Q: How does a small helical binder grip a surface where oily side chains lie among negative charges?

A: It has to cover the hydrophobic groups while leaving the carboxylates with water or polar partners. That is the problem at this site on the General stress protein 17M-like domain-containing protein from Eubacteriales. Every structure and binding effect here is computed rather than measured.

Q: The target sequence is: MAKKIKEIDTVEDLEKLIKKSHKKPVFIFKHDVAKQESEDVFQQYKDFIEENEEDIMSTVVYVREDMEVSDAVEELLEVNHDTPQIILVIEAEVAWDESGNGITTDQLLEVVSEFVGF

The starting minibinder is: MLELVREAIRLTYEIVMASRGDLREAAEEILRVLREIETMLKRGSPKEDIQEKIREVQKLFFRALRKHGGQAKANLMEAFRAFKRFAQKFN

The predicted pose of the binder on its target:
């Protein structure tokens, strides 16, 4: 079965997500559906989610629809805004983030093995 | 327990000795807190106090790993894995 990506569309839900990162790692994908580059990387993220075996909460923020949430990500996690952007949060801290069209499924699997799995 | 944190200390010390500038400063800060954890373990400090220091070390590692790439990142990651083995067993 395809694993589900949780959409984060309110600041309250983002704050709850950050708190949940104390229990399991969280990925946040900042997605701009109007950019082909962001769509291409979102497919890599979906492929990663299907292939990944670690217990990680996978989420997405649609930055054009939910600009307030996108701004809150930048403010609360102290990361620069970009799209596409993927952020790994562990125990309310950013462990890793990357932006741009070079993000791949294999890179995300490596990141998980480096920060989550042993 | 002591053996696990001492391995993280050894690997972090090697980064300090092999590095300069910002990487050295980051590694020195990580090393300082790891040595505090070692002292607290030997002294039988409360578990909660040691857990707070573990969180501090993790934050310092994440910050360093985001700032550095290449061989520096590889060396930091090796030290971080040693630290994680300690932290996972302690918690």
């Amino acid at each position: 079965m395809a694993k589900k990506i949780k959409e984060i569309d309110t600041v309250e839900d983002l704050e709850k997500l950050i708190k949940k990162s104390h229990k399991k790692p969280v990925f946040i994908f900042k997605h701009d559906v109007a950019k082909q580059e962001s769509e291409d990387v979102f497919q890599q993220y979906k492929d990663f989610i299907e292939e990944n075996e670690e217990d990680i909460m996978s989420t997405v923020v649609y930055v054009r629809e939910d600009m307030e949430v996108s701004d809150a990500v930048e403010e609360l996690l102290e990361v620069n805004h970009d799209t596409p952007q993927i952020i790994l949060v562990i125990e309310a801290e950013v462990a890793w983030d990357e932006s741009g069209n070079g993000i791949t499924t294999d890179q995300l699997l490596e990141v998980v093995s480096e920060f989550v799995g042993f | 327990m002591l053996e696990l944190v001492r391995e993280a200390i050894r690997l972090t010390y090697e980064i300090v000795m092999a590095s300069r500038g910002d990487l050295r400063e980051a590694a020195e800060e990580i090393l300082r807190v790891l040595r505090e954890i070692e002292t607290m373990l030997k002294r039988g400090s409360p578990k909660e106090d040691i857990q707070e220091k573990i969180r501090e070390v993790q934050k310092l590692f994440f910050r360093a790993l985001r700032k550095h790439g290449g061989q520096a990142k590889a060396n930091l990651m090796e030290a971080f894995r040693a630290f994680k083995r300690f932290a996972q067993k302690f918690n």

The first design is K59R. Binder K59, on helix 3, lies against target E93 and forms a salt bridge with it. What does arginine do?

A: Predicted binding is essentially unchanged, so the start remains the parent sequence, on which further substitutions are made. R59 still touches E93 without the salt bridge, while binder K84 gains a hydrogen bond to the backbone of target E114. These changes may offset each other.

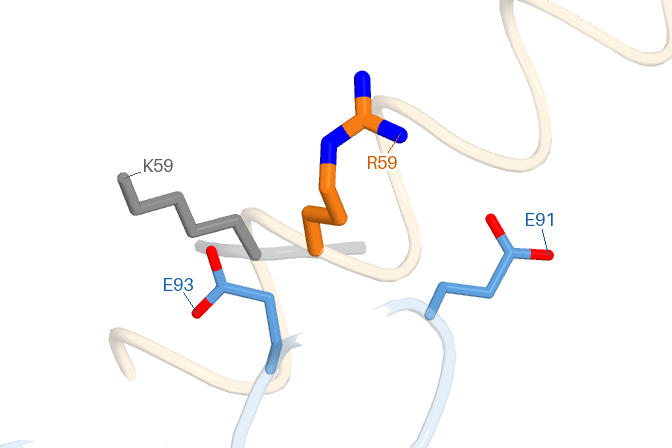
K59R near target E91 and E93, with the old side chain gray, the new one orange and target residues blue. Only one of the repeated predictions is pictured each time, with dashes for its possible hydrogen bonds; some don't hold up in repeat predictions, and the text doesn't count them.

Q: On helix 4, binder K84 rests against target F118. What about K84E?

A: Predicted binding is reduced, and the binder cannot be placed reliably. Reversing the charge probably brings repulsion from this acidic surface.

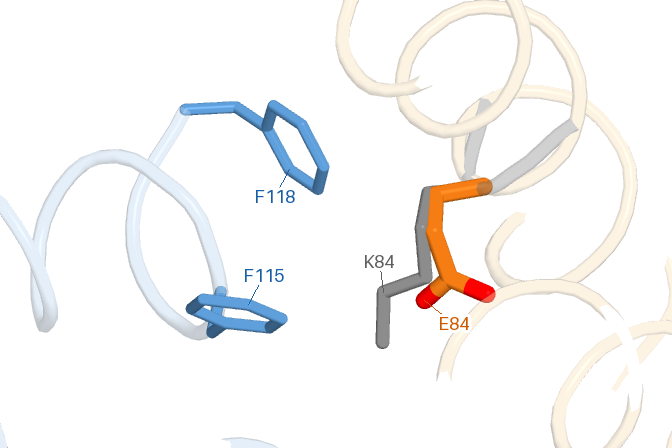
K84E laid onto the parent's pose, with target F115 and F118.

Q: Binder L65, on helix 3, contacts target F115. How does L65F fare?

A: It is expected to be a weaker binder. No dependable arrangement emerges, perhaps because the rigid ring needs more room than leucine.

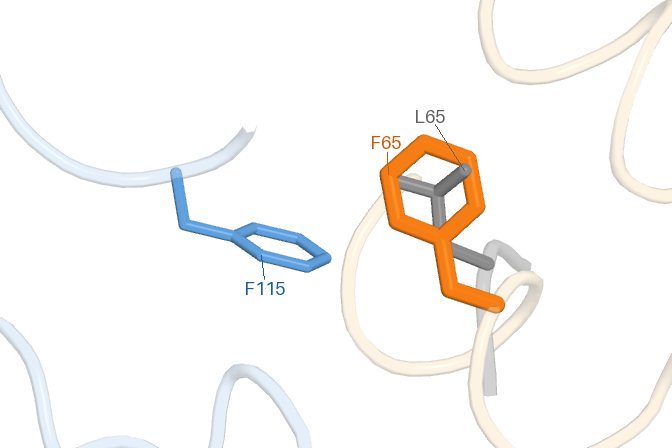
L65F beside target F115.

Q: Binder A87, on helix 4, has no consistent contact with the target. What comes of A87V?

A: Predicted binding is improved, and this becomes the parent sequence. V87 has no consistent contact either, so the contacts do not explain the gain.

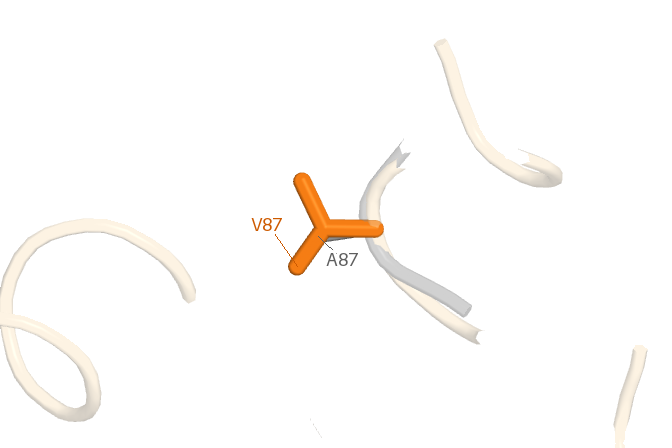
A87V, with no target residue close enough to be drawn.

Q: In this parent, neighboring binder Q88 only grazes target G117. And with Q88W?

A: That gives a predicted loss. Tryptophan finds no lasting partner on the target, so it may simply leave a large ring exposed.

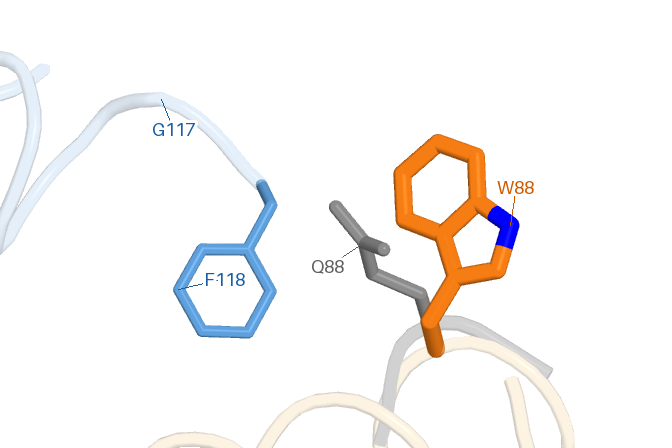
Q88W with target G117 and F118.

Q: Binder R66, on helix 3, lies along target V94 and A95 and pairs with target D97. What happens with R66I?

A: Predicted binding is about the same, and the parent keeps arginine. I66 touches target V94, A95 and W96 but gives up the salt bridge. Binder R55 now meets target E91, and binder R63 pairs with target E93. Meanwhile, binder Q58 loses its hydrogen bond to E91, and binder L65 and M77 leave target F115. The gains and losses seem to balance.

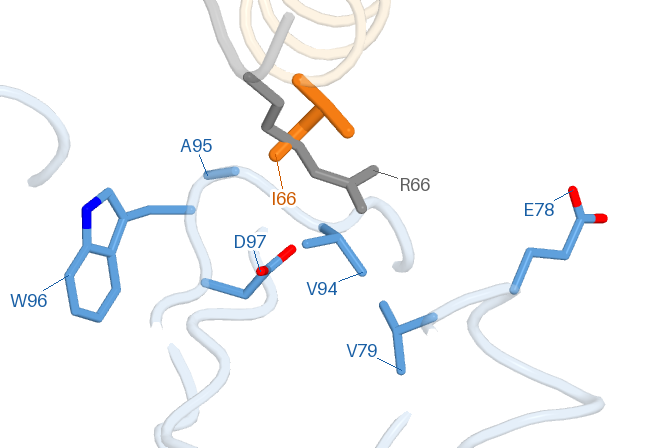
R66I with target V94, A95, W96 and D97.

Q: Binder M77, on helix 4, sits against target E114 and F115. What does M77I do?

A: Predicted binding is reduced, with the binder's placement uncertain. Isoleucine branches close to the backbone and may lack the reach and flexibility of methionine.

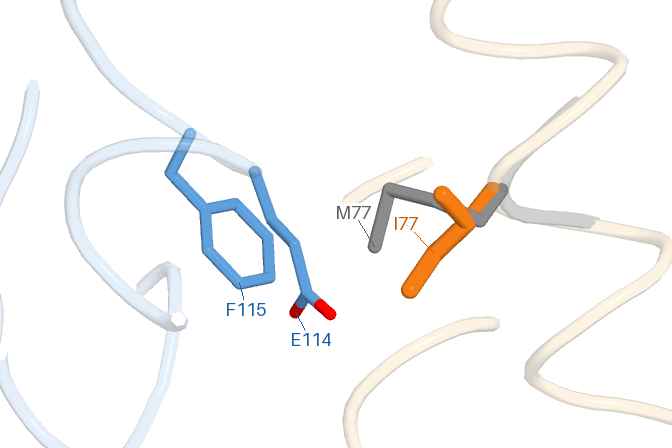
M77I beside target E114 and F115.

Q: What if binder Q88, with its glancing contact to target G117, undergoes Q88F?

A: A weaker binder is expected. Like tryptophan, phenylalanine makes no persistent target contact, suggesting that this position offers a ring little to lie against.

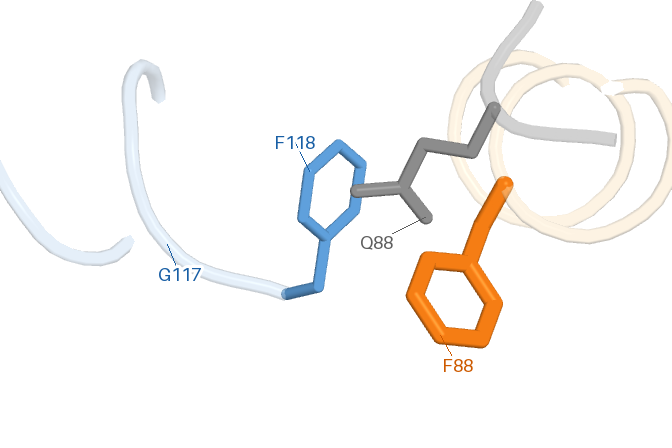
Q88F with target G117 and F118.

Q: How about K84V, at the binder lysine that rests on target F118?

A: The predicted loss is large, and no reliable complex emerges. Valine and glutamate both shorten the side chain and remove its positive charge, so reach, charge or both probably matter.

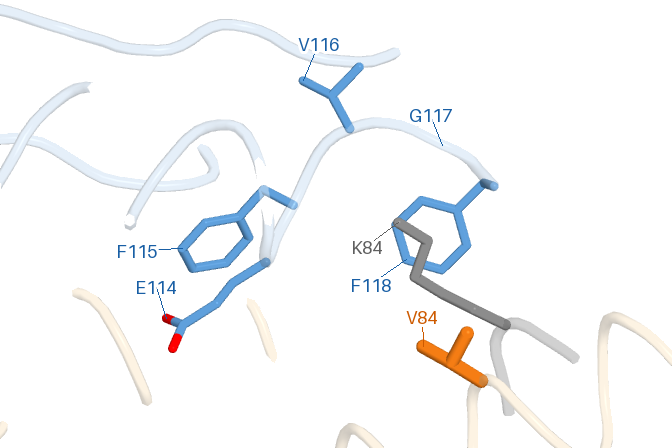
K84V with the target stretch from E114 to F118.

Q: Binder R55, on helix 3, just brushes target E91. What follows from R55N?

A: Predicted binding is reduced. N55 still brushes E91, but binder Q58 loses its hydrogen bond to that residue. Arginine may help hold this region in place through electrostatic attraction, which needs little direct contact.

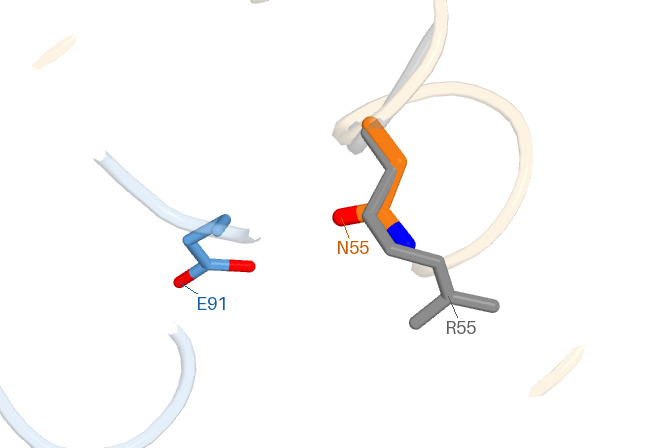
R55N near target E91.

Q: The next design combines Q58E and R66K on helix 3. Binder Q58 hydrogen-bonds to target E91, while binder R66 contacts target V94, A95 and D97. What is the result?

A: Predicted binding is greatly reduced, and the binding geometry is uncertain. E58 could repel E91, and lysine may reach D97 less well than arginine, but the effects cannot be separated.

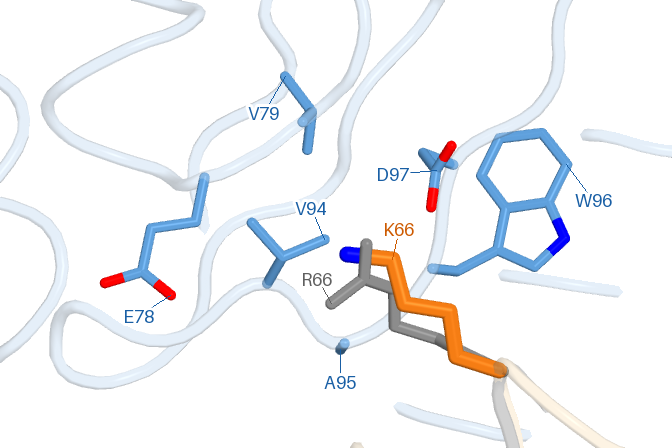
R66K laid onto the parent's pose, with target V94, A95, W96 and D97.

Q: What about Q58K with L65I, changing the binder residues that hydrogen-bond to target E91 and touch target F115, respectively?

A: This brings a large predicted gain, and both substitutions join A87V in the parent sequence. K58 forms a salt bridge with E91, lies against target F118 and hydrogen-bonds to its backbone. I65 keeps the F115 contact. Binder R55 also settles against E91, and binder R63 pairs with target E93. Lysine plausibly ties the acidic loop to the end of the target chain, although neither substitution can be credited alone.

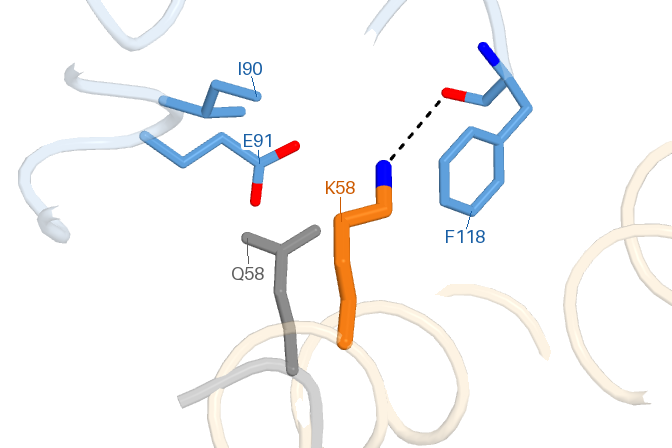
Q58K with target I90, E91 and F118.

Q: Binder R63 on helix 3 now forms a salt bridge with target E93, as binder R81 on helix 4 does with target E114. How do R63M and R81K fare together?

A: The design is expected to be a weaker binder. Neither new residue holds a target contact. Binder K59 takes over the E93 bridge, binder F83 meets target F118, and binder K84 trades a backbone hydrogen bond at target E114 for one at V116. These adjustments apparently fall short of replacing the arginines, whose separate shares are unknown.

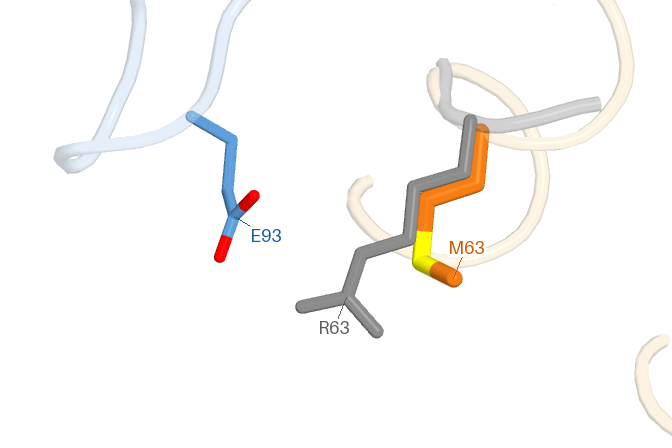
R63M beside target E93.

Q: Binder R81 pairs with target E114. So does binder K84, which also touches target F118 and hydrogen-bonds to the target backbone at S113 and E114. What do R81H and K84W do?

A: They cause a large predicted loss, leaving no trustworthy pose. Histidine is mostly neutral and tryptophan is bulky and uncharged, so together they probably remove much of the attraction to E114.

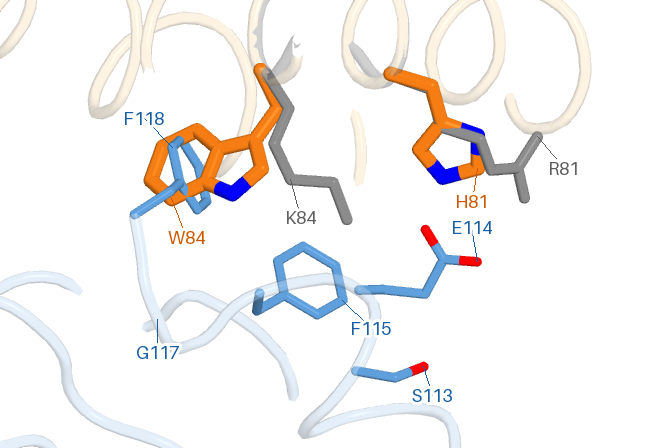
K84W and R81H laid onto the parent's pose, with target S113, E114, F115 and F118.

Q: Binder F80, on helix 4, lies against target F115 and F118. What is the effect of F80M?

A: Predicted binding is improved, and M80 enters the parent sequence. It touches the same rings. Binder K84 exchanges its backbone hydrogen bond at target E114 for one at V116, and binder Q88 gains one to the backbone of target G117. Flexible methionine may let the target's tail settle more comfortably while preserving hydrophobic contact.

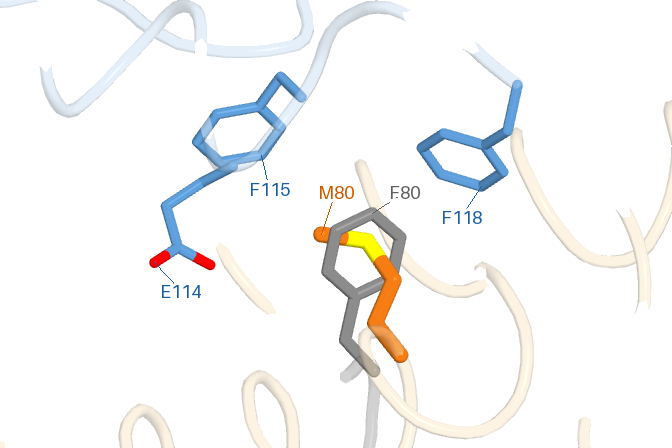
F80M with target E114, F115 and F118.

Q: Binder K58 engages target E91 and F118, and binder Q88 bonds to target G117. What happens with K58F plus Q88S?

A: A much weaker binder is expected. F58 touches E91 without a salt bridge and loses F118, while S88 has no stable partner. The binder shifts: its F62 meets target V94, its R66 swaps packing on V94 for a backbone hydrogen bond, and its K73 pairs with target E114. Binder R55 loses its packing on E91, and binder R63 its bridge to target E93. Both substitutions remove hydrogen bonds to the tail, so either could contribute.

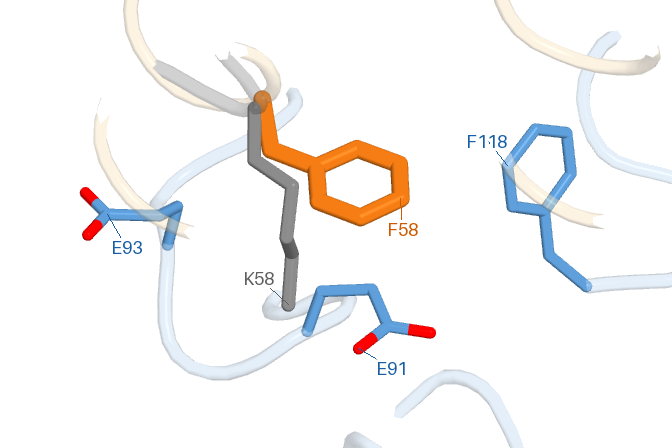
K58F with target E91, E93 and F118, the old binder laid onto the new pose.

Q: Binder R55 rests on target E91, and binder R66 runs along target V94 and A95 to pair with D97. What of R55W with R66D?

A: Predicted binding is sharply reduced, with no well-defined complex. Aspartate near D97 probably creates repulsion that the tolerated, neutral isoleucine does not. Losing the charge of R55 may add to the cost.

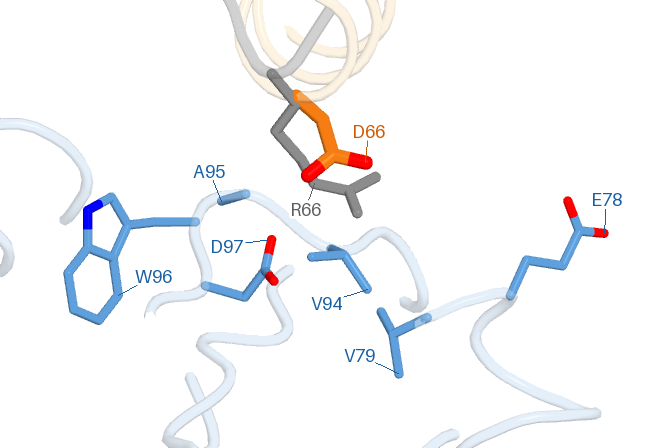
R66D with target E78, V79 and V94 through D97.

Q: And K58R alone, where the binder's lysine pairs with target E91 and holds target F118 by packing and a backbone hydrogen bond?

A: There is a predicted loss, so lysine stays. R58 keeps those interactions and also lies against E91. Binder F62 and F83 gain contact with F118, and binder K84 with target G117. The contacts do not explain the loss, though the larger charged group might fit less easily.

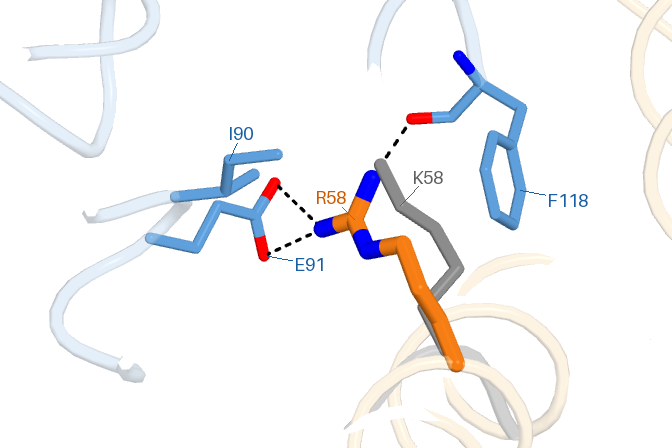
K58R with target I90, E91 and F118.

Q: Which design comes out best overall?

A: The one carrying Q58K, L65I, F80M and A87V. It is expected to be a much stronger binder than the start, and its interface is predicted with confidence.

Its sequence is: MLELVREAIRLTYEIVMASRGDLREAAEEILRVLREIETMLKRGSPKEDIQEKIREVKKLFFRAIRKHGGQAKANLMEAMRAFKRFVQKFN

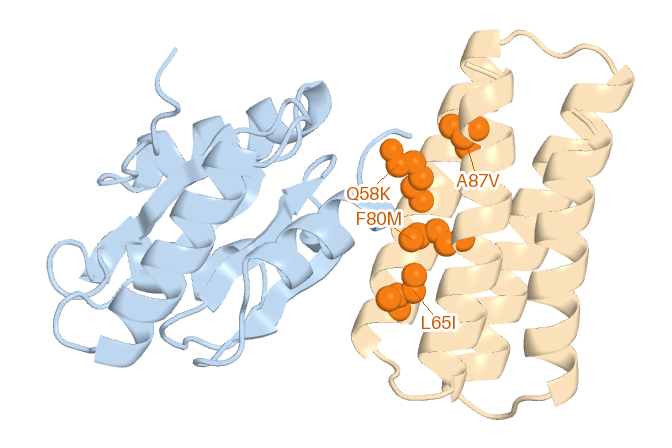
The final complex, with the target pale blue, the binder pale orange and side chains that differ from the start as orange spheres.

Q: What does this target want from a binder?

A: The predictions favor a hydrophobic center on helices 3 and 4, bordered by long, positively charged side chains. In the center, binder F62, which is never varied, covers target I90, E93, A95 and F115. Binder M77 and M80 meet target F115, and M80 and V87 meet target F118. Methionine is preferred over isoleucine at 77 and over phenylalanine at 80. Binder I65 is carried along, although it is not a consistent contact in the final complex.

At the border, binder K58, R63, R66 and R81 pair with target E91, E93, D97 and E114, respectively, and binder R55 rests on E91. Position 58 favors lysine over arginine, whereas 59 tolerates arginine and 66 tolerates isoleucine in earlier parents. Binder K84 and Q88 supply hydrogen bonds to the backbone near the target's end.

The predictions argue against adding acidic residues opposite this site, shortening the side chain at binder position 55 or 84, and placing aromatic rings at 65 or 88.